The target is the ribonuclease VapC from Actinomycetes.

Target sequence: MTYLLDTNVLSETRKRNADPGVREWMSGTPLTAVHLSALTIGEVGRGITKVRTRGDGRQADVFAEWLDNVVETYADRIAPVTVDVARAWADQDLATRGSAVDQLIAATAKVHGWTVITRNTKDFEHTGVAVINPFTG

Starting nanobody, numbered sequentially along the chain, as is the target: DVQLVESGGGLVQPGGSLRLSCAASESIFRGHVMAWYRQGPGEQRELVAVITSRGITLYADSVKGRFTISRDNAKNMVYLLMSNLRPEDTAVYYCNRIFPGPWGQGTQVTVSS

The two are predicted to dock like this:
């Protein structure tokens, strides 16, 4: 039980032409070894709200059901933002790049000893967590 | 334990029609967004059509107006009715939920004169 997906990797899995490296990595990795952050659920949900607000209700409905499926499938492998995570975030090197959400994903991985799966390895530099980029392109 | 079985592929002339079927285990099917994917020769697997548990559909632009996805929730079945087939529709077709996991064997569709 060793991996934490960032939001971009999870979102890639629903794309029409998902990156073959991401697809192969996900297919070859036991589902029980893969975790999500509650923040990733939130980020995807915010994206769905944006789609709906601009008037793309059919697409928003499809993505909303897909997100419900993700939440059900991952169940107890969706990690909350705990006090330990917040404290690990506070201790991060101030040179750390990336959004606050990326920083908290890194802090989550550090608390649990998980490897972050991401395209944007630079966003996780200086966080002290192991990082894998599954993208081929 | 077999969880996905695609069928209904075959050889068809351009302009022809086929109806693909997918039998899914309840754990994969119930309540899930289901999809058809295809993988042409030398190509990446791509999403073709999507259907929610409540019947809302989306299609790739390349098949819109020619393909129709449907589902039978009582039987855990997904279907793809393909009309006006073109050589570029030649591919192995797979069904799945929109989530990484095991794939079925797929069903070959060949559109050739």
């Amino acid at each position: 039980m060793t991996y934490l997906l960032d939001t971009n990797v999870l979102s890639e899995t629903r794309k029409r032409n998902a990156d073959p490296g991401v697809r192969e990595w996900m297919s070859g990795t036991p589902l029980t070894a893969v975790h999500l952050s509650a923040l990733t659920i939130g980020e995807v949900g915010r994206g769905i709200t944006k789609v709906r607000t601009r008037g793309d209700g059919r697409q928003a409905d499809v993505f909303a059901e897909w997100l419900d499926n993700v939440v059900e499938t991952y169940a107890d492998r969706i990690a909350p933002v705990t006090v330990d995570v917040a404290r690990a975030w506070a201790d991060q090197d101030l040179a750390t790049r990336g959004s606050a959400v990326d920083q908290l994903i890194a802090a989550t991985a550090k608390v649990h000893g998980w490897t972050v799966i991401t395209r944007n390895t630079k966003d996780f530099e200086h966080t002290g967590v192991a990082v894998i980029n599954p993208f081929t392109g | 334990d077999v969880q996905l079985v695609e069928s209904g592929g075959g050889l068809v002339q351009p302009g022809g029609s086929l109806r693909l079927s997918c039998a899914a285990s309840e754990s994969i099917f119930r309540g899930h967004v289901m999809a058809w994917y295809r993988q042409g020769p030398g190509e990446q697997r791509e999403l073709v059509a999507v259907i929610t548990s409540r019947g809302i559909t989306l299609y790739a632009d390349s098949v819109k107006g020619r393909f129709t996805i449907s589902r039978d929730n009582a039987k855990n079945m997904v279907y793809l009715l393909m009309s006006n087939l073109r050589p570029e529709d030649t591919a192995v077709y797979y069904c799945n939920r929109i989530f990484p996991g095991p794939w079925g064997q797929g069903t070959q569709v060949t559109v050739s004169s």

All structures and binding outcomes here are computed, and none has been measured.

The first candidate makes the swaps G31D, S53G and R54P, and is predicted to weaken binding greatly. The model cannot place it reliably. In the starting design, our baseline, G31 of CDR1 hydrogen-bonds through its backbone to target N69, while S53 of CDR2 bonds to target E65 through both backbone and side chain. Glycine removes that hydroxyl, and proline may distort the adjoining loop.

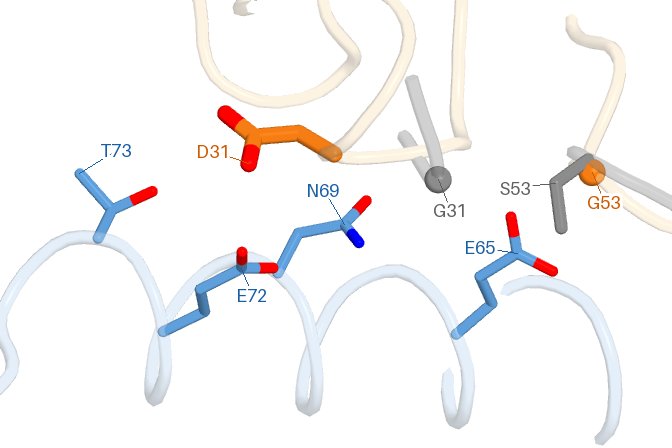
G31D and S53G are laid onto the baseline pose near target E65 and N69, with old side chains gray, new ones orange and target residues blue. Here and below, any dashes link polar atoms that lie close in one sampled model; the text counts only contacts that most of the models share.

With G31W, T52S, F99H and P100L, the nanobody underperforms in silico. W31 keeps the backbone bond, but S52 only grazes target V62 and E65, where threonine sat snugly. In CDR3, H99 trades target L31, T73 and Y74 for T13, and L100 leaves target T13 and M26. Poorer nonpolar packing may outweigh gains such as a bond from binder W103 to target S27.

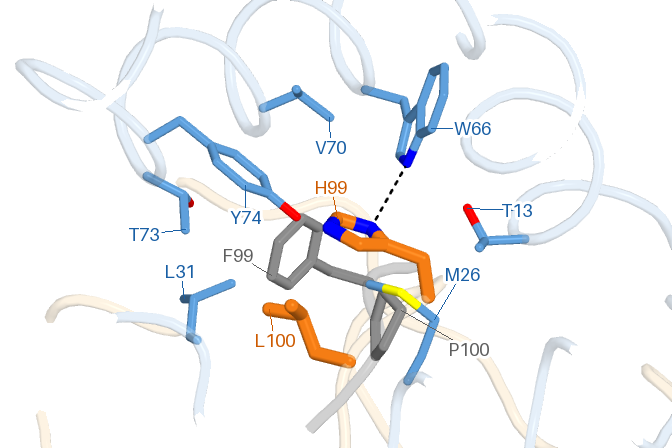
F99H and P100L are shown with target T13, M26, L31, T73 and Y74.

Combining G31D, S53K and T57S is expected to give a much weaker binder. No dependable pose emerges. Lysine might seem to suit target E65, but it is far longer than the serine that bonds there. The swap at 57 also alters a CDR2 residue bonded to target R58, so the cause stays open.

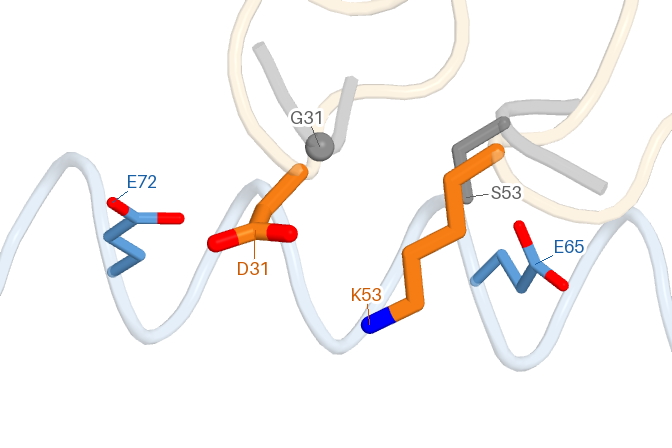
S53K and G31D are shown near target E65 and E72.

Three CDR3 swaps, R97K, F99I and G101Y, are predicted to strengthen binding greatly. I99 settles against target N69 and V70, leaving the patch phenylalanine covered. Positions 97 and 101, previously marginal, now make backbone hydrogen bonds to target R23 and S27, respectively. Binder I98 shifts its backbone bond from target W66 to R23, and binder W103 also leans on R23. The loop appears to sit better as a whole, though no single swap can take the credit. This becomes the baseline.

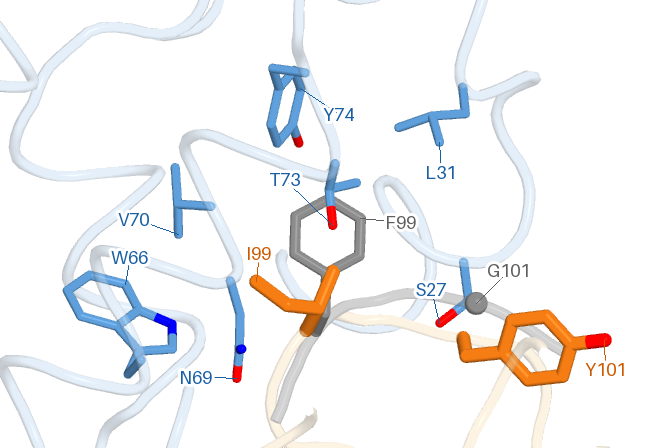
F99I and G101Y are shown with target S27, N69, V70, T73 and Y74.

The candidate carrying S53H, I56R, T57D and P102G underperforms by a wide margin in silico. Its placement is uncertain. In the baseline, I56 of CDR2 rests against target D61 and T57 bonds to target R58, so the new charges look complementary on paper. Any benefit may be offset by replacing the serine at target E65 or loosening CDR3 with glycine.

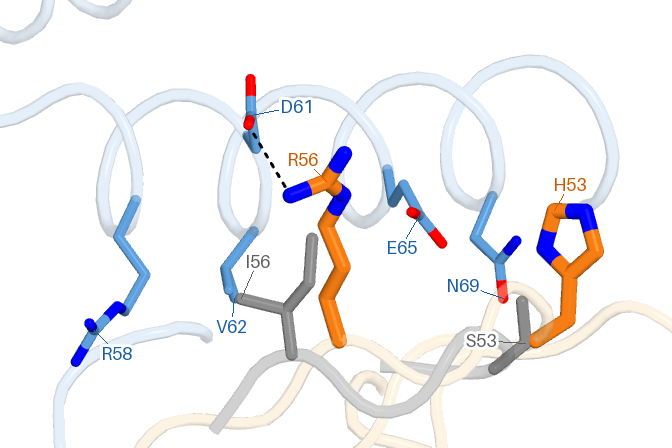
I56R and S53H are shown with target R58, D61 and E65.

H32S, V50I, I56W and P102K together are predicted to weaken binding sharply. The model finds no convincing complex. Serine shortens the CDR1 side chain lying against target N69, while the CDR2 swaps add bulk where V50 and I56 meet target V62 and D61. Crowding against that helix is plausible but unconfirmed.

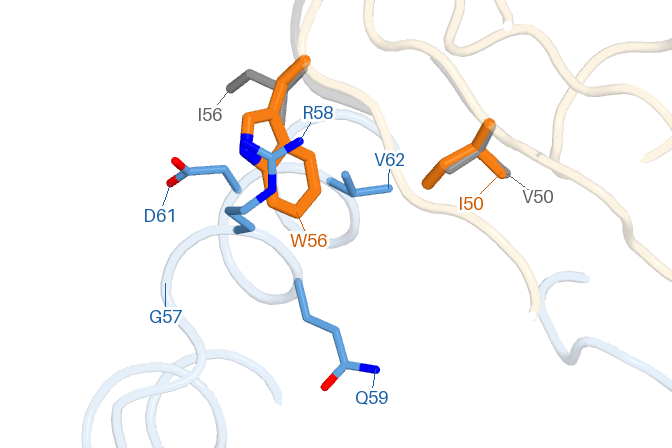
I56W and V50I are overlaid on the baseline pose beside target R58, D61 and V62.

A much weaker binder is expected from H32G, V33P, T52S and Y101A. Here too the pose is unresolved. In the baseline, V33 of CDR1 nestles against target E65 and W66 and bonds to N69 through its backbone. Proline has no amide hydrogen to donate and restricts the backbone, which could upset this arrangement. The other swaps all trim side chains at or near the interface.

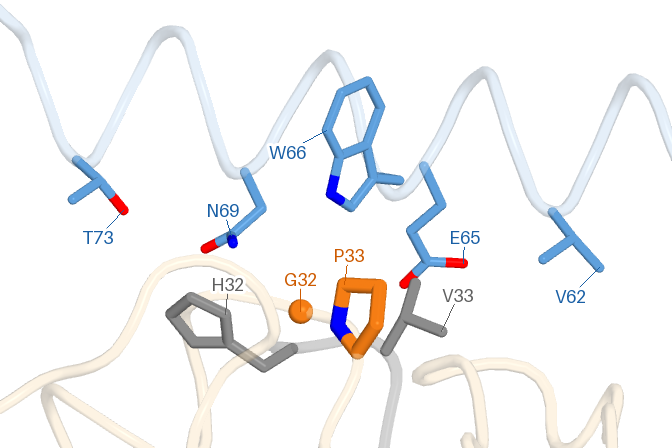
V33P and H32G are shown with target E65, W66 and N69.

The set V33R, V50T, Y101A and P102A falls far short of the baseline in silico. It yields no trustworthy pose. Arginine puts a long, charged chain where a compact valine meets target W66, and threonine adds a hydroxyl against nonpolar target V62. Both plausibly suit these surfaces poorly, although the CDR3 alanines may contribute.

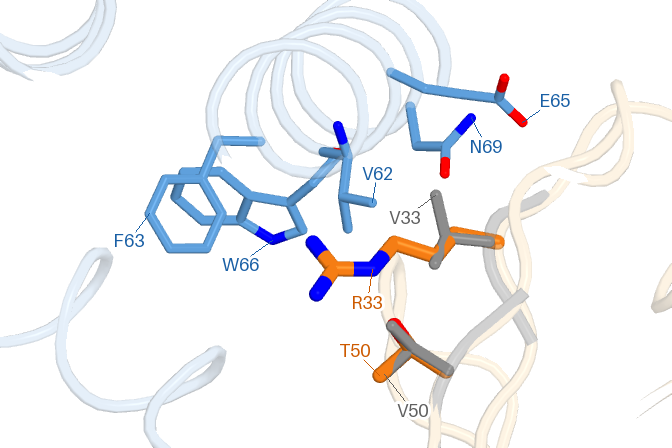
V33R and V50T are superimposed on the baseline pose near target V62, E65 and W66.

G31N, T57Y, Y59I and I98Y are predicted to strengthen binding. Y98 keeps isoleucine's contacts with target R14 and W66 and adds a hydrogen bond to the R14 backbone, pairing a broad ring with a polar tip. Binder I99 now reaches W66 too, while binder W103 leaves target R23. N31 and Y57 preserve their backbone bonds, though threonine's side-chain bond to target R58 is gone, and I59 only brushes target R16. Y98 is a plausible source of the gain, but it is not isolated. All four swaps enter the baseline.

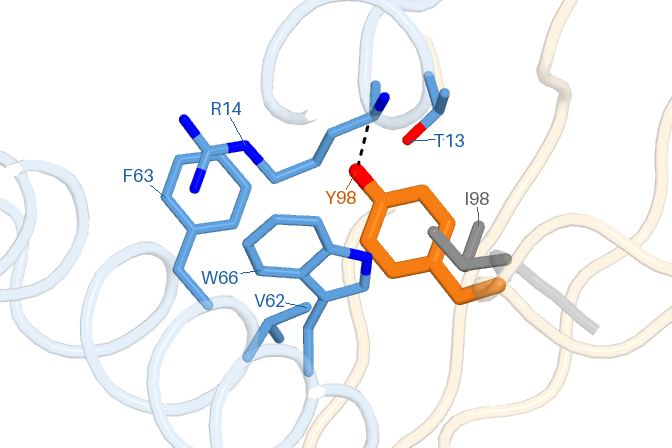
I98Y is shown with target R14, V62, F63 and W66.

Swapping in N31Y, T52V and S53N is expected to produce a far weaker binder. The model cannot settle on a pose. Valine keeps threonine's shape beside target V62 and E65 but lacks its hydroxyl, and asparagine replaces the serine bonded to E65. Losing both hydroxyls beside a carboxylate may be costly, as may the added bulk near target N69.

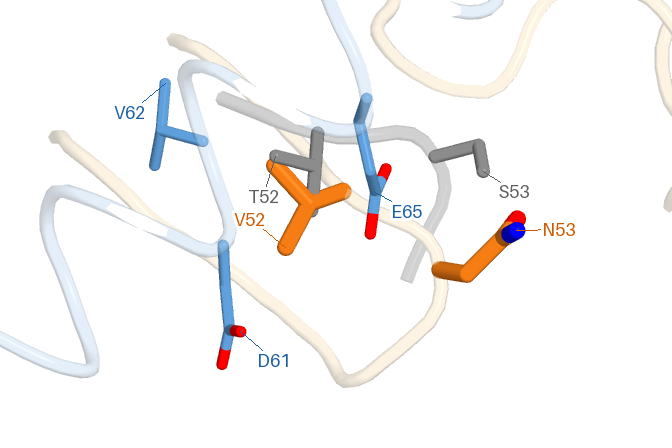
T52V and S53N are shown with target D61, V62 and E65.

With N31Q, H32L, V33L and I59E, the design underperforms heavily in silico. Q31 loses the backbone bond to target N69, and L32 only skims that residue. L33 keeps valine's contacts and adds target V62, while E59 forms no salt bridge with nearby target R16. Binder Y98 gains a backbone bond to target W66, but I99 slips off it. A looser hold on N69 is a likely contributor.

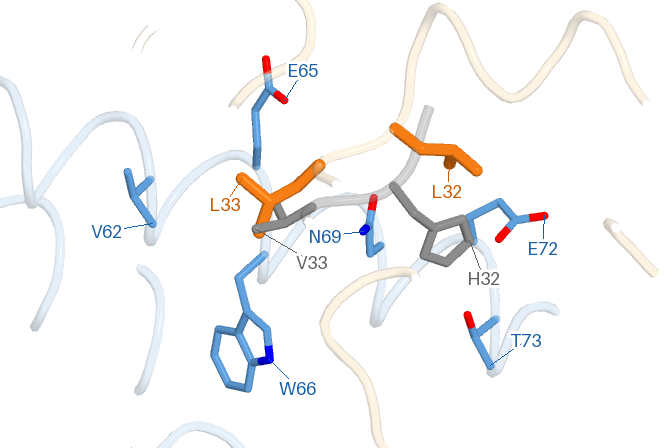
V33L and H32L are shown with target V62, E65, W66 and N69.

V33N, T52R, I56H and Y98V are predicted to weaken binding substantially. No reliable complex is obtained. The first three put polar or charged groups where compact side chains meet target D61, V62, E65 and W66. Valine at 98 also cannot make tyrosine's side-chain bond to the target R14 backbone. Any of these could matter.

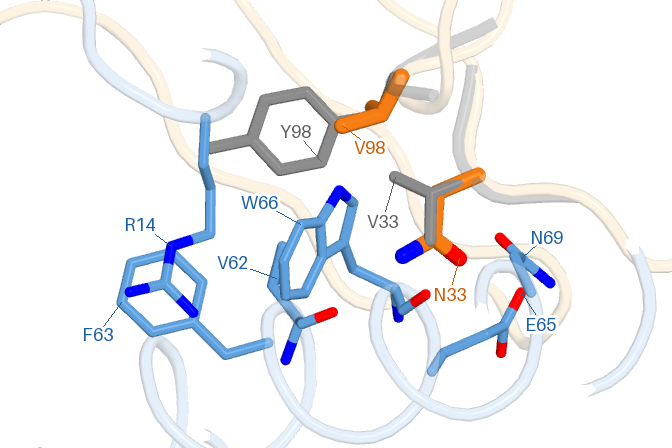
V33N and Y98V are laid onto the baseline pose near target R14, E65 and W66.

The candidate with T52S, Y57T, Y98W and I99F is expected to be a weaker binder. W98 keeps the bond to target R14 and spreads onto V62 and F63, and T57 recovers its side-chain bond to target R58. However, F99 moves from target W66 and N69 toward T73 and Y74, and S52 loosens. Binder V33 and V50 lose target W66 and V62, respectively, suggesting that the larger rings come at their neighbors' expense.

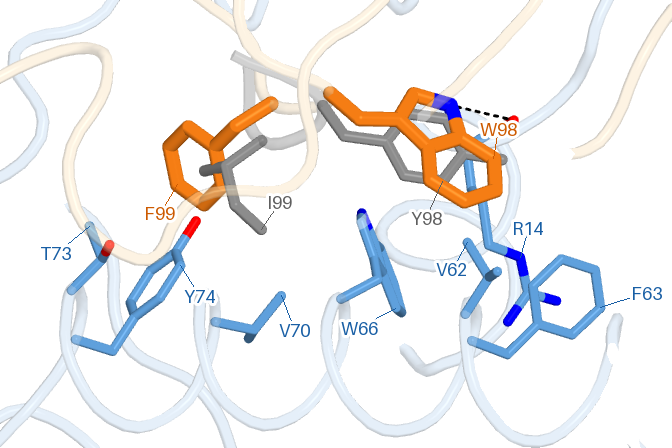
Y98W and I99F are shown with target R14, F63, W66, V70 and Y74.

Y57W, Y98Q and I99L underperform the baseline in silico. W57 adds side-chain contact with target R58, Q98 retains tyrosine's partners and gains a backbone bond to target W66, and L99 extends to target T73. These contacts do not explain the decline, though a flexible glutamine may be costlier to hold in place than a ring.

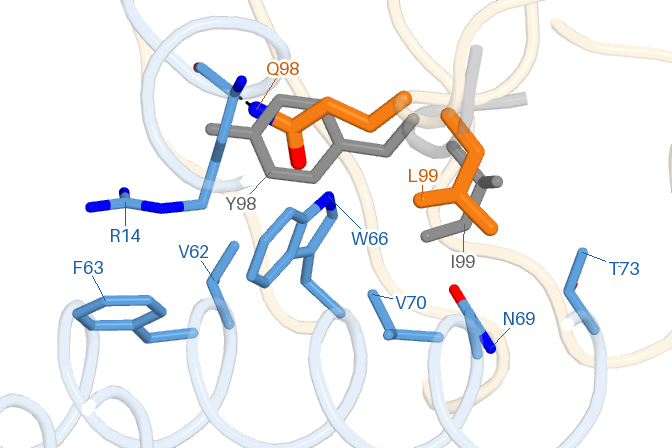
Y98Q and I99L are shown with target R14, W66, N69, V70 and T73.

Weaker binding is predicted for S53N, R54Y, Y57F and I59D. N53 keeps only the backbone bond to target E65, although binder T52 now bonds to that glutamate and Y54 lies against it. F57 holds target R58 as before, and D59 makes no lasting contact. Binder V33 and V50 again lose target W66 and V62, so the new contacts with E65 may not repay the lost nonpolar packing.

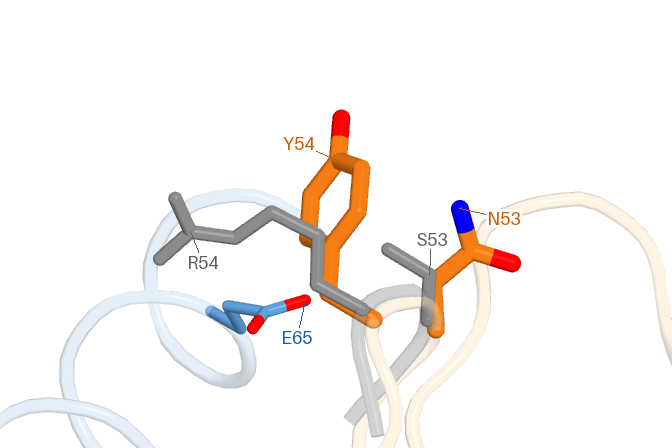
S53N and R54Y are shown beside target E65.

S53G, R54F and L58Y are expected to make a much weaker binder. Its position on the target is uncertain. In the baseline, L58 of CDR2 fits against target R58, Q59 and V62, where a long, rigid tyrosine may not. Glycine also removes the hydroxyl bonded to target E65, so the effects cannot be separated.

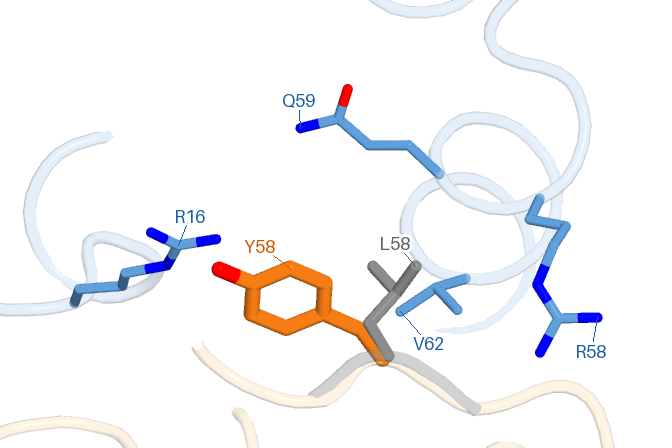
L58Y is overlaid on the baseline pose with target R16, R58, Q59 and V62.

The combination of T52S, Y98W and P100L underperforms markedly in silico. W98 again reaches target V62 and F63, and L100 retains proline's contacts with target T13 and M26. Binder positions 50 and 52 both lose V62, although I56 gains it. These shifts hardly account for so large a drop, and the loss of proline's rigidity in CDR3 may contribute.

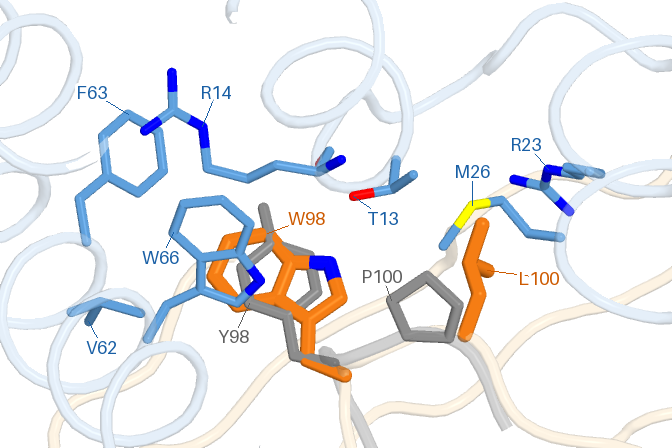
Y98W and P100L are shown with target T13, R14, M26, F63 and W66.

H32F, I56Y, Y57T and Y101G are predicted to weaken binding considerably. F32 adds target E72, and Y56 moves from target D61 to R58 and V62. Position 101 had no stable contact in this baseline and gains little. New bonds appear elsewhere, but backbone bonds from binder positions 31, 47 and 57 to target N69, R16 and R58 all vanish. The larger rings may be nudging the nanobody off these anchors.

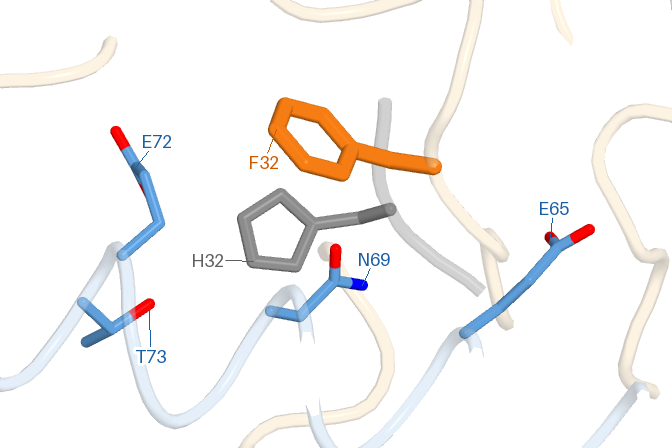
H32F is shown with target E65, N69, E72 and T73.

The best design carries G31N, T57Y, Y59I, R97K, I98Y, F99I and G101Y. It is expected to be a far stronger binder than the start, and its interface is modelled with confidence.

Final sequence: DVQLVESGGGLVQPGGSLRLSCAASESIFRNHVMAWYRQGPGEQRELVAVITSRGIYLIADSVKGRFTISRDNAKNMVYLLMSNLRPEDTAVYYCNKYIPYPWGQGTQVTVSS

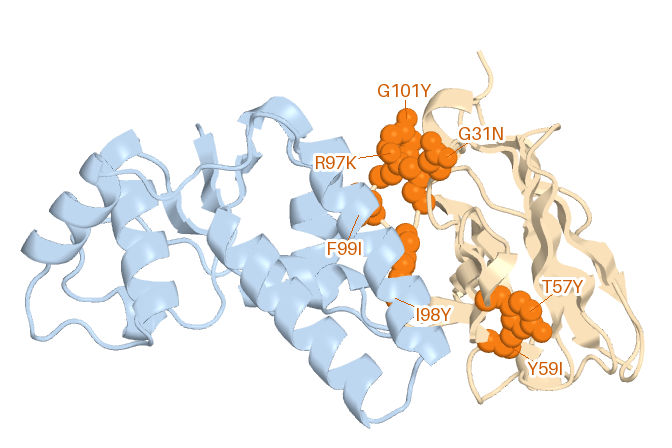
The final complex shows the target in pale blue and the binder in pale orange, with side chains changed from the start as orange spheres.

The predictions favor a close fit along the target helix from R58 to V70, with the caveat that every swap was tested in a group. On the binder, keep compact V33, V50 and T52 around target V62, E65 and W66, a small hydroxyl at 53 for E65, and H32 against N69. Aliphatic I56 and L58 suit the start of that helix. In CDR3, the preferred set is tyrosine at 98 for target R14 and W66, isoleucine at 99 for W66, N69 and V70, and proline at 100 for T13 and M26.

Preserve the backbone bonds from binder positions 31 and 33 to target N69, 57 to R58, and framework residues 45 and 47 to R23 and R16. The predictions discourage trimming T52, replacing S53, adding bulk at 33 or 56, and introducing charges simply to match the target's. Extra contacts from large rings are a poor guide when neighboring residues lose theirs.